# Reshaping a nanobody against a DUF7718 family protein

A single tryptophan stood out in the binding site on this target, a DUF7718 family protein from Natrialbaceae. It lay in a helical stretch with an arginine and a phenylalanine, beside a proline-rich loop. The binder was a 117-residue nanobody (VHH).

Target sequence: MTDELEPVWEDWTNGTTQPTARIQQRVYYDHPIVTEFCIQLEYNRAVHYDMDQPAFREVARFDHNIAPNRGHDIREEGLHMDLFPRTEHEKKVEDFPHVPLPYAPKWCRRFLEEQYEHYLGRFEQIAGVKRPERFYD

Starting nanobody: QVQLAESGGGLVQPGGSLRLSCSASGGIDSIGLMGWYRQAPGKQRELVASITMFKLVTTNYADSVKGRFTISRDNVEKRVYLEMNNLKPEDTAVYYCNAFAVDGEYWGQGTQVTVSS

Backbone model:
């Protein structure tokens, strides 16, 4: 058993030697109950700065833990998504649909896979970085 | 089960416009995301545009359609629309409505869009 996030999706732009973004996840079960998950969109600053080593930073994160006082229990509180960088006026997104816990990891991953551009754009604007554009498929 | 019905495809000249519609029926209260994918012959299906179907309104577009296509929604009726302007021959494809509900993913049957002189 590992506490490490595992990559499940990567975004690449033409001409890069590293992914520009990725989604990582960690999901734990105590069969049949999902006890913990973290689904996280990340931005690789190394592509902008032309660094040899990856420099992934958090962009958006869903998390869940059923243990009391261990974080956000979505069965009681619903989904929320933490945003990064945090600003004074914007730290998280709420008001997601009700998602039953057994479906939540897949739902959160699909949300990030479909809506990632919005949140990467937000990160870029705040952090002052830019991915190479994708021109010509 | 959620069922999706597309309409609005057809033949149009380059530079023309089309408006696609997709209506969801069945267990529609659980739909959280809707959008459009397209598939040209011999190519993989690709995302065209996506929109959230709950209180938060966010959209995403493929780079190839930004500035030309606009996705919009009616969240009460669980409908989405794709306004396609300045159409180009490379936009020719079967366009599929997609919905992601809490229990999974649903697809329409597809509607053909052909951009040709």
């Amino acid at each position: 058993m590992t506490d490490e996030l595992e990559p499940v999706w990567e975004d690449w732009t033409n001409g890069t030697t590293q992914p520009t973004a990725r989604i990582q996840q960690r999901v734990y079960y105590d069969h049949p109950i999902v006890t913990e998950f973290c689904i996280q969109l990340e931005y690789n600053r190394a592509v902008h700065y032309d660094m040899d080593q990856p420099a992934f930073r958090e962009v958006a994160r869903f998390d869940h833990n059923i243990a009391p006082n261990r974080g956000h229990d979505i069965r009681e509180e619903g989904l929320h998504m933490d945003l990064f960088p945090r600003t004074e006026h914007e730290k998280k997104v709420e008001d997601f649909p009700h998602v039953p816990l057994p479906y939540a990891p897949k739902w959160c991953r699909r949300f990030l896979e479909e809506q990632y551009e919005h949140y990467l754009g937000r990160f870029e604007q705040i952090a002052g970085v830019k991915r190479p554009e994708r021109f010509y498929d | 089960q959620v069922q999706l019905a597309e309409s609005g495809g057809g033949l149009v000249q380059p530079g023309g416009s089309l408006r696609l519609s997709c209506s969801a029926s069945g267990g529609i209260d659980s739909i959280g995301l809707m959008g459009w994918y397209r598939q040209a012959p011999g190519k993989q299906r690709e995302l065209v545009a996506s929109i959230t179907m709950f209180k938060l309104v966010t959209t995403n577009y493929a780079d190839s359609v930004k500035g030309r296509f606009t996705i919009s929604r009616d969240n009460v009726e669980k409908r989405v629309y794709l306004e396609m302007n300045n159409l180009k021959p490379e936009d020719t494809a079967v366009y599929y409505c997609n919905a992601f509900a809490v229990d999974g993913e649903y697809w329409g049957q597809g509607t053909q869009v052909t951009v040709s002189s």

All structures and effects on binding here were computed, from a model's assessment of the predicted interface, and none was measured. Numbering runs sequentially along each chain, without an antibody scheme. Each candidate was built on, and compared with, the best design so far, called the parent sequence.

## F100D

Phe100 in the nanobody's CDR3 lay against target Lys106, Trp107 and Arg110. Replacing it with aspartate was strongly disfavored by the calculation, and the complex could no longer be placed with confidence. An acid might seem suited to those basic neighbors, but the ring's nonpolar contact with the tryptophan probably mattered more.

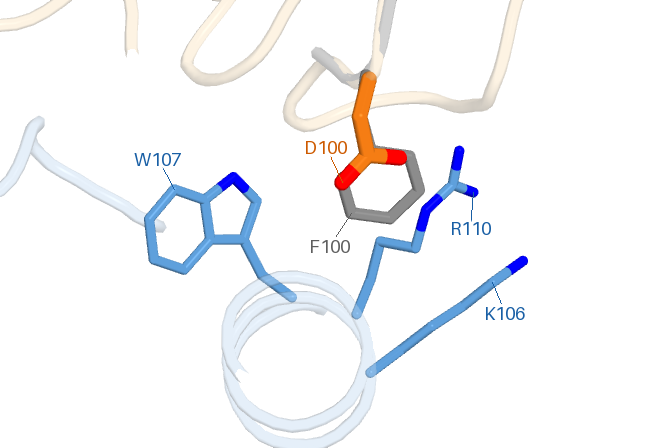
F100D overlaid on the parent pose near target Lys106, Trp107 and Arg110, with the old side chain gray, the new one orange and target residues blue. Each close-up shows one of several predicted models, with close polar atoms joined by dashes; the text follows the consensus of the predictions, so the two can differ.

## G32D+L56Y+F100Y

Gly32 in CDR1 grazed target Pro97 and Trp107, while Leu56 in CDR2 brushed target Val93, Phe111 and Tyr119. CDR3's Phe100 rested on the target's Trp107 patch. This candidate scored far below the parent sequence. No reliable pose emerged, so added charge, bulk or polarity could each have been responsible.

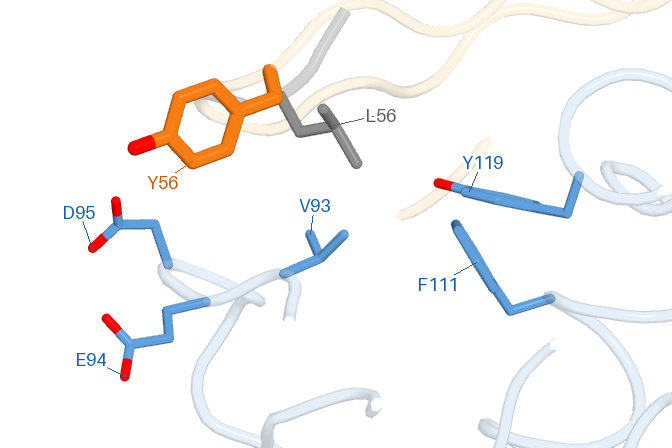
L56Y overlaid on the parent pose near target Val93, Asp95, Phe111 and Tyr119.

## S50Y+I51A+T58I

In CDR2, Ser50 hydrogen-bonded to target Glu114 and Gln115, and Ile51 only skimmed Gln115. Thr58 also bonded to that glutamine and leaned on target His118. The result was a much poorer predicted binder, with no dependable pose. Losing the small hydroxyl side chains around Gln115 was a plausible cause, though no replacement was tested alone.

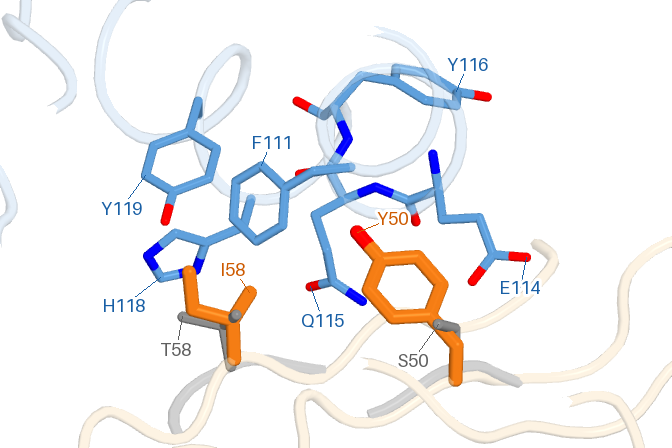
T58I and S50Y overlaid on the parent pose near target Glu114, Gln115 and His118.

## V102M

Val102 in CDR3 nestled against Val99 and Pro100 of the target loop. The calculation disfavored methionine here. It kept Pro100 but lost Val99, suggesting that a long, flexible chain fitted the loop less well than compact valine.

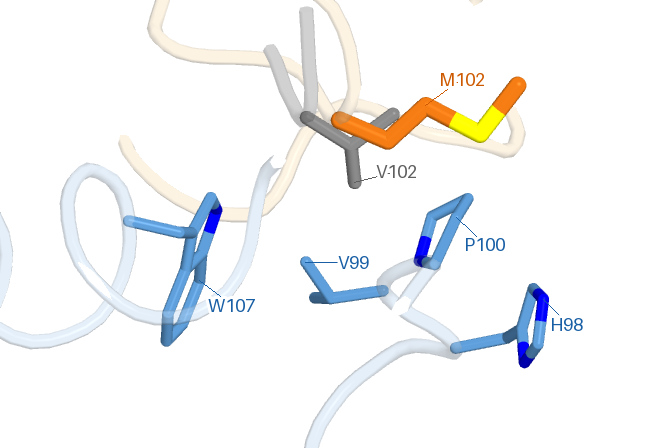
V102M beside target His98, Val99, Pro100 and Trp107.

## L56T

CDR2's Leu56 made only glancing contact with target Val93, Phe111 and Tyr119. With threonine, the candidate scored above the parent sequence and took its place.

Thr56 hydrogen-bonded to target Asp95, including through the backbone. Nanobody Phe54 gained contact with that aspartate but left target Trp107, and Val102 reached target Pro97. The nanobody's Lys55 lost its salt bridge to Asp95, and its Leu33 left target Arg110. Trading an underused hydrophobic group for a hydrogen-bond donor beside an acid apparently outweighed those losses.

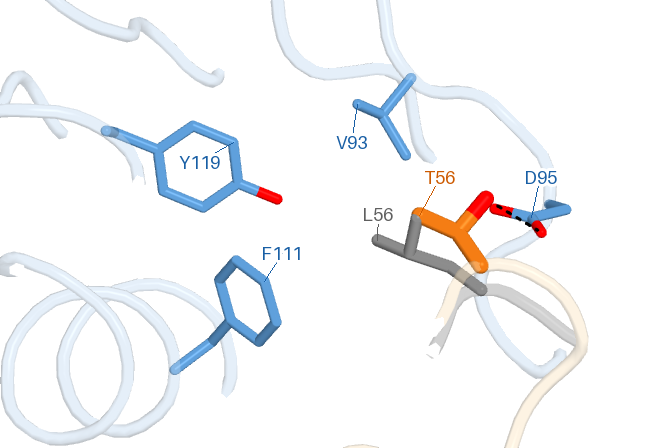
L56T beside target Val93, Asp95, Phe111 and Tyr119.

## F54I+K55T+V102T

In the new parent sequence, CDR2's Phe54 spanned target Asp95, Phe96, Pro97 and Phe111, and Lys55 rested on Asp95. Val102 in CDR3 covered target Pro97, Val99 and Pro100. Together the replacements scored far lower.

Ile54 no longer reached Pro97 or Phe111, while Thr55 added a backbone hydrogen bond to Asp95. Thr102 exchanged Pro100 for target His98. Both the missing ring and a hydroxyl against a largely nonpolar stretch of loop may have hurt.

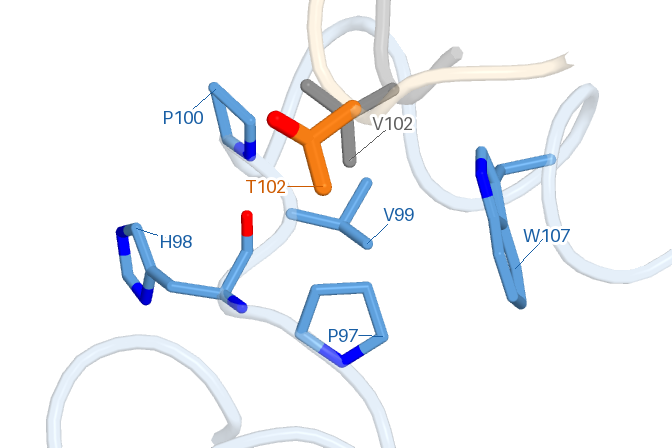
V102T beside target Pro97, His98, Val99 and Pro100.

## L33F

Leu33 in CDR1 sat against Phe111, Glu114 and Gln115 on the target's helical face. Phenylalanine made a poorer predicted binder. The ring picked up target Arg110 but lost Gln115, and nanobody Ser50 and Thr59 lost backbone-mediated hydrogen bonds to Glu114 and Gln115, respectively. The extra bulk seemed to disturb the neighboring polar network.

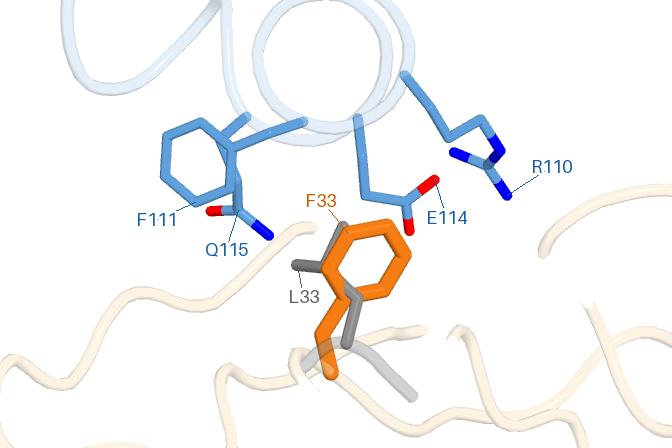
L33F beside target Arg110, Phe111, Glu114 and Gln115.

## I51V+F54L+K55Q

Within CDR2, Ile51 grazed target Gln115, Phe54 bridged the target's Asp95–Pro97 segment and Phe111, and Lys55 touched Asp95. This combination was disfavored by the calculation.

Val51 remained marginal, and Gln55 made a backbone hydrogen bond to Asp95. Leu54, like isoleucine before it, lost Pro97 and Phe111, although nanobody Thr52 now touched the latter. The repeated loss hinted that this gap needed a broad ring.

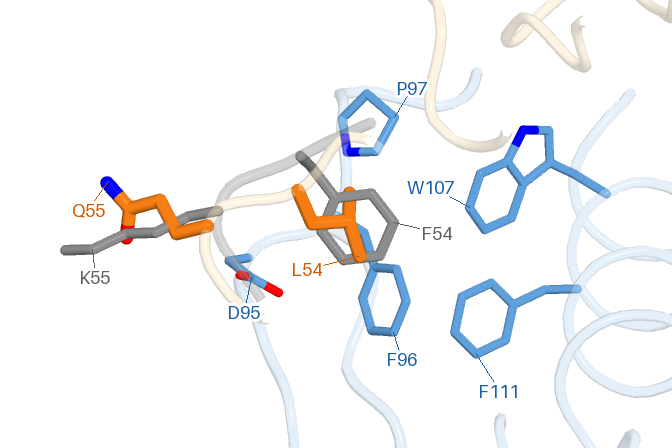
F54L and K55Q near target Asp95, Phe96, Pro97 and Phe111.

## G32Y+F100L+E105V

CDR1's Gly32 lay at the edge of target Pro97 and Trp107. In CDR3, Phe100 pressed on target Trp107 and Arg110, and Glu105 formed a salt bridge with that arginine. The candidate fell far below the parent sequence and yielded no trustworthy pose. Crowding at position 32 or the missing salt bridge could explain this, but the replacements could not be separated.

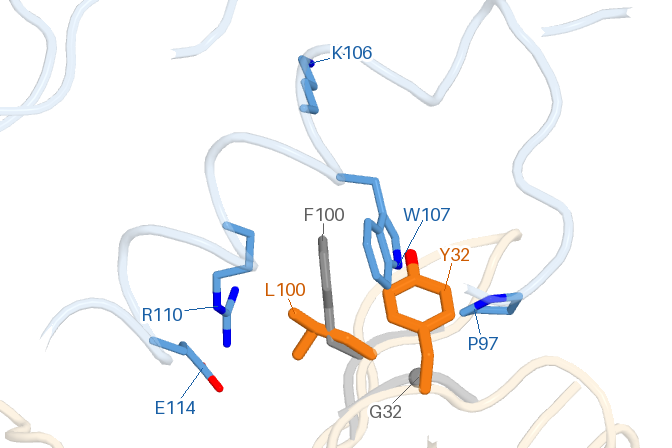
F100L and G32Y overlaid on the parent pose near target Pro97, Trp107 and Arg110.

## A101W

Ala101 in CDR3 had only slight contact with target Trp107. Tryptophan was heavily disfavored. Despite its size, it engaged Trp107 no further, and framework Asp63 lost contact with target Arg134. These small changes did not explain so large a drop.

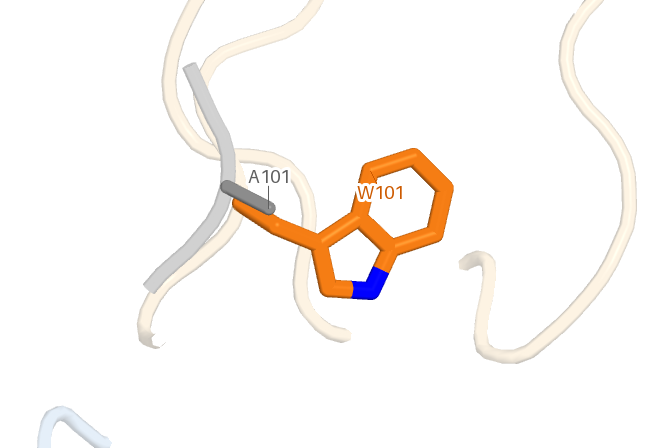
A101W, with no target residue close enough to be drawn.

## V102I

The nanobody's Val102 fitted against target Pro97, Val99 and Pro100. Isoleucine, just a methylene larger, gave a much poorer predicted binder. It lost Pro97, and framework Asp63 lost target Tyr136. Taken with the methionine result, this suggested little tolerance for anything longer than valine.

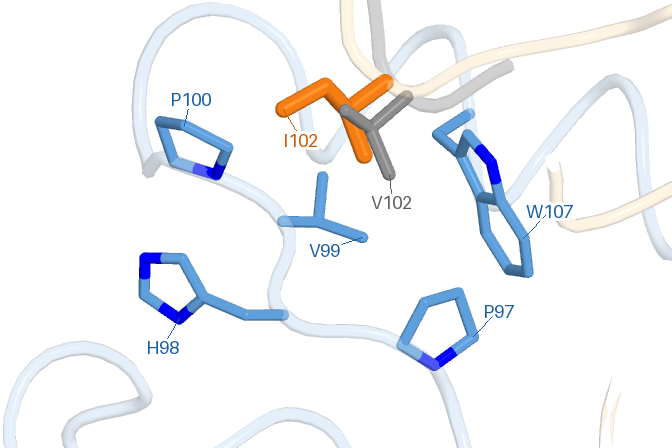
V102I beside target Pro97, Val99, Pro100 and Trp107.

## M53L

Met53 in CDR2 had no persistent contact with the target. The leucine candidate scored below the parent sequence. Leu53 also stayed clear of the target, so the contacts offered no explanation.

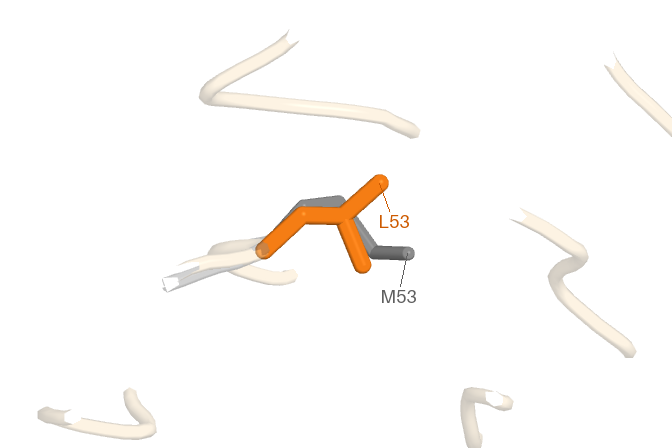
M53L, with no target residue near enough to be shown.

## T59H+F100L+D103F

CDR2's Thr59 made a backbone hydrogen bond to target Gln115. In CDR3, Phe100 lay on target Trp107 and Arg110, and Asp103 touched target Tyr103. The calculation favored this candidate, and all three replacements were carried forward.

Leu100 kept the ring's partners and added target Phe111. Phe103 covered target Pro100 as well as Tyr103, while His59 merely brushed target Gln115 and His118. Framework Tyr37 and Leu47 settled against target Glu114, and nanobody Ser50 gained a backbone hydrogen bond to Gln115, though Asn98 lost its bond to target Arg110.

A closer nonpolar fit may have helped, but no single replacement could yet be credited. Leucine at 100 was evidently workable, which cast suspicion on G32Y or E105V in the earlier combination.

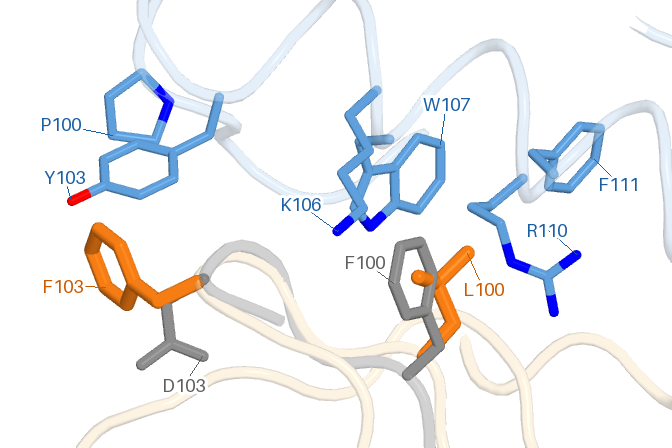
F100L and D103F near target Pro100, Tyr103, Trp107, Arg110 and Phe111.

## T52V+F54L+K55R

In CDR2 of the updated parent sequence, Thr52 contacted target Phe111, Phe54 spanned that residue and target Asp95–Pro97, and Lys55 skimmed Asp95. This set scored far below the parent sequence.

Val52 added contact with target Gln115, and Arg55 formed a backbone hydrogen bond to Asp95. Leu54 again missed Pro97 and Phe111, while the newly gained contacts of nanobody Leu47 and Ser50 disappeared. Losing the ring was the likely recurring problem, although position 55 had changed alongside it every time.

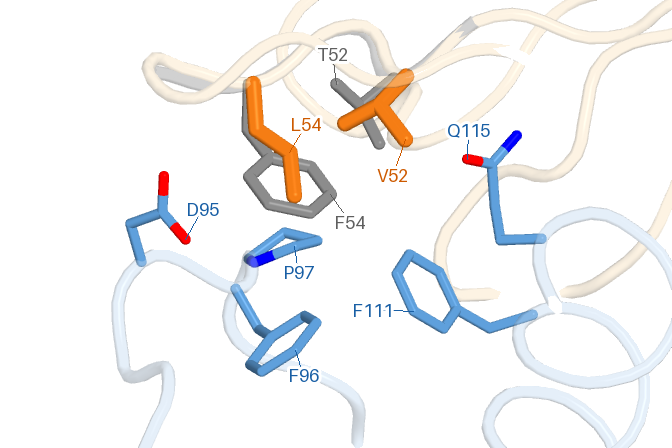
F54L and T52V near target Asp95, Phe96, Pro97, Phe111 and Gln115.

## F103D

CDR3's Phe103 lay over target Pro100 and Tyr103. Restoring aspartate left the prediction essentially unchanged, and the parent sequence kept phenylalanine. Asp103 retained Tyr103 but lost Pro100, while nanobody Val102 picked up target His98. The ring therefore seemed dispensable, pointing to F100L, T59H or both as the source of the earlier gain.

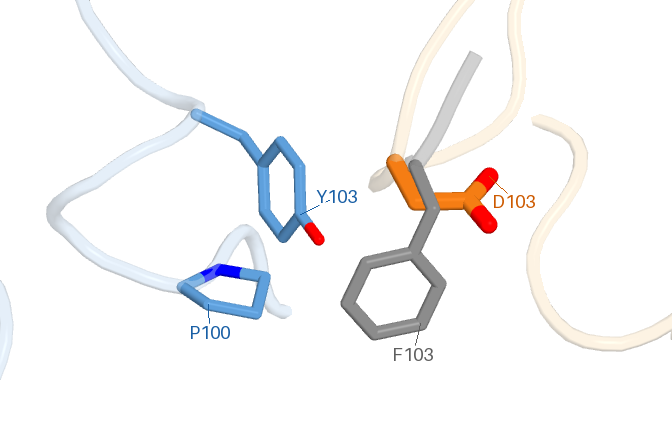
F103D beside target Pro100 and Tyr103.

## L33I

Leu33 in CDR1 still touched target Phe111, Glu114 and Gln115. Its isomer isoleucine was a poorer predicted binder. Ile33 lost Gln115, as phenylalanine had, and nanobody Val102 slipped off target Pro97. Leucine's particular shape, branching farther from the backbone than isoleucine, probably suited this surface.

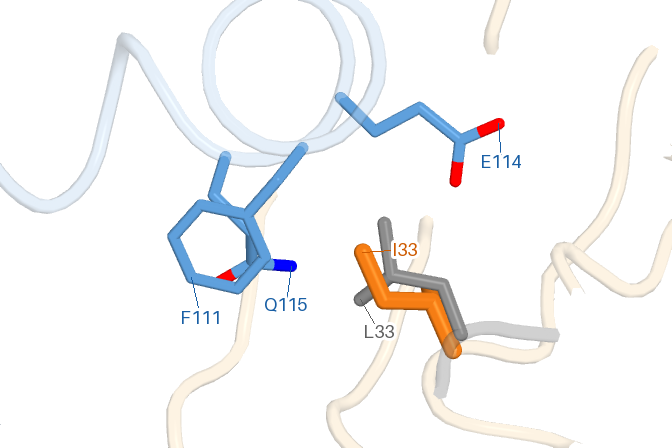
L33I beside target Phe111, Glu114 and Gln115.

## The final design

The best design overall carried L56T+T59H+F100L+D103F. It scored far above the starting nanobody, and its interface was predicted with confidence.

Final nanobody: QVQLAESGGGLVQPGGSLRLSCSASGGIDSIGLMGWYRQAPGKQRELVASITMFKTVTHNYADSVKGRFTISRDNVEKRVYLEMNNLKPEDTAVYYCNALAVFGEYWGQGTQVTVSS

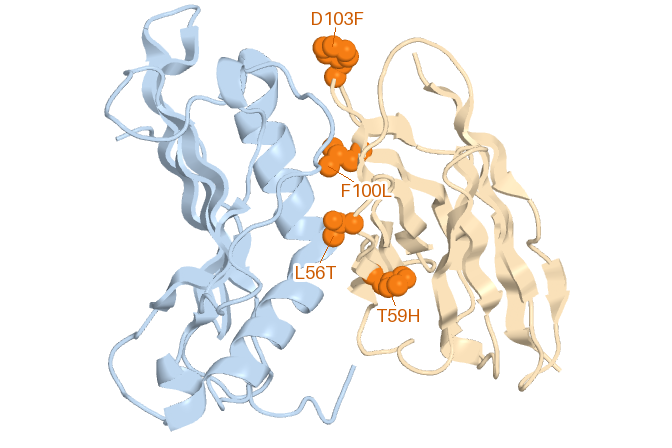
The final complex, with the target pale blue, the nanobody pale orange and the side chains that differ from the start as orange spheres.

## What this target wants from a binder

Against target Trp107, Arg110 and Phe111, the predictions favored a hydrophobic side chain at nanobody position 100, with leucine in the best design, and leucine at 33 beside Phe111 and Gln115. Along the target loop, they favored valine at 102 and a hydrogen-bonding threonine at 56 facing Asp95. Phenylalanine at 54 appeared to tie that loop to Phe111, though it was never replaced alone.

Polar contacts completed the modelled interface. Nanobody Tyr37, Ser50, Thr58 and Asn60 hydrogen-bonded around target Glu114 and Gln115. Nanobody Glu105, Asp63 and Lys66 formed salt bridges with target Arg110, Arg134 and Glu117, respectively. None of these was tested in isolation.

The calculations argued against aspartate at nanobody position 100, tryptophan at 101, longer side chains at 102, and phenylalanine or isoleucine at 33. Even the noncontacting Met53 was preferred to leucine, whereas position 103 accepted either an aromatic ring or an acid.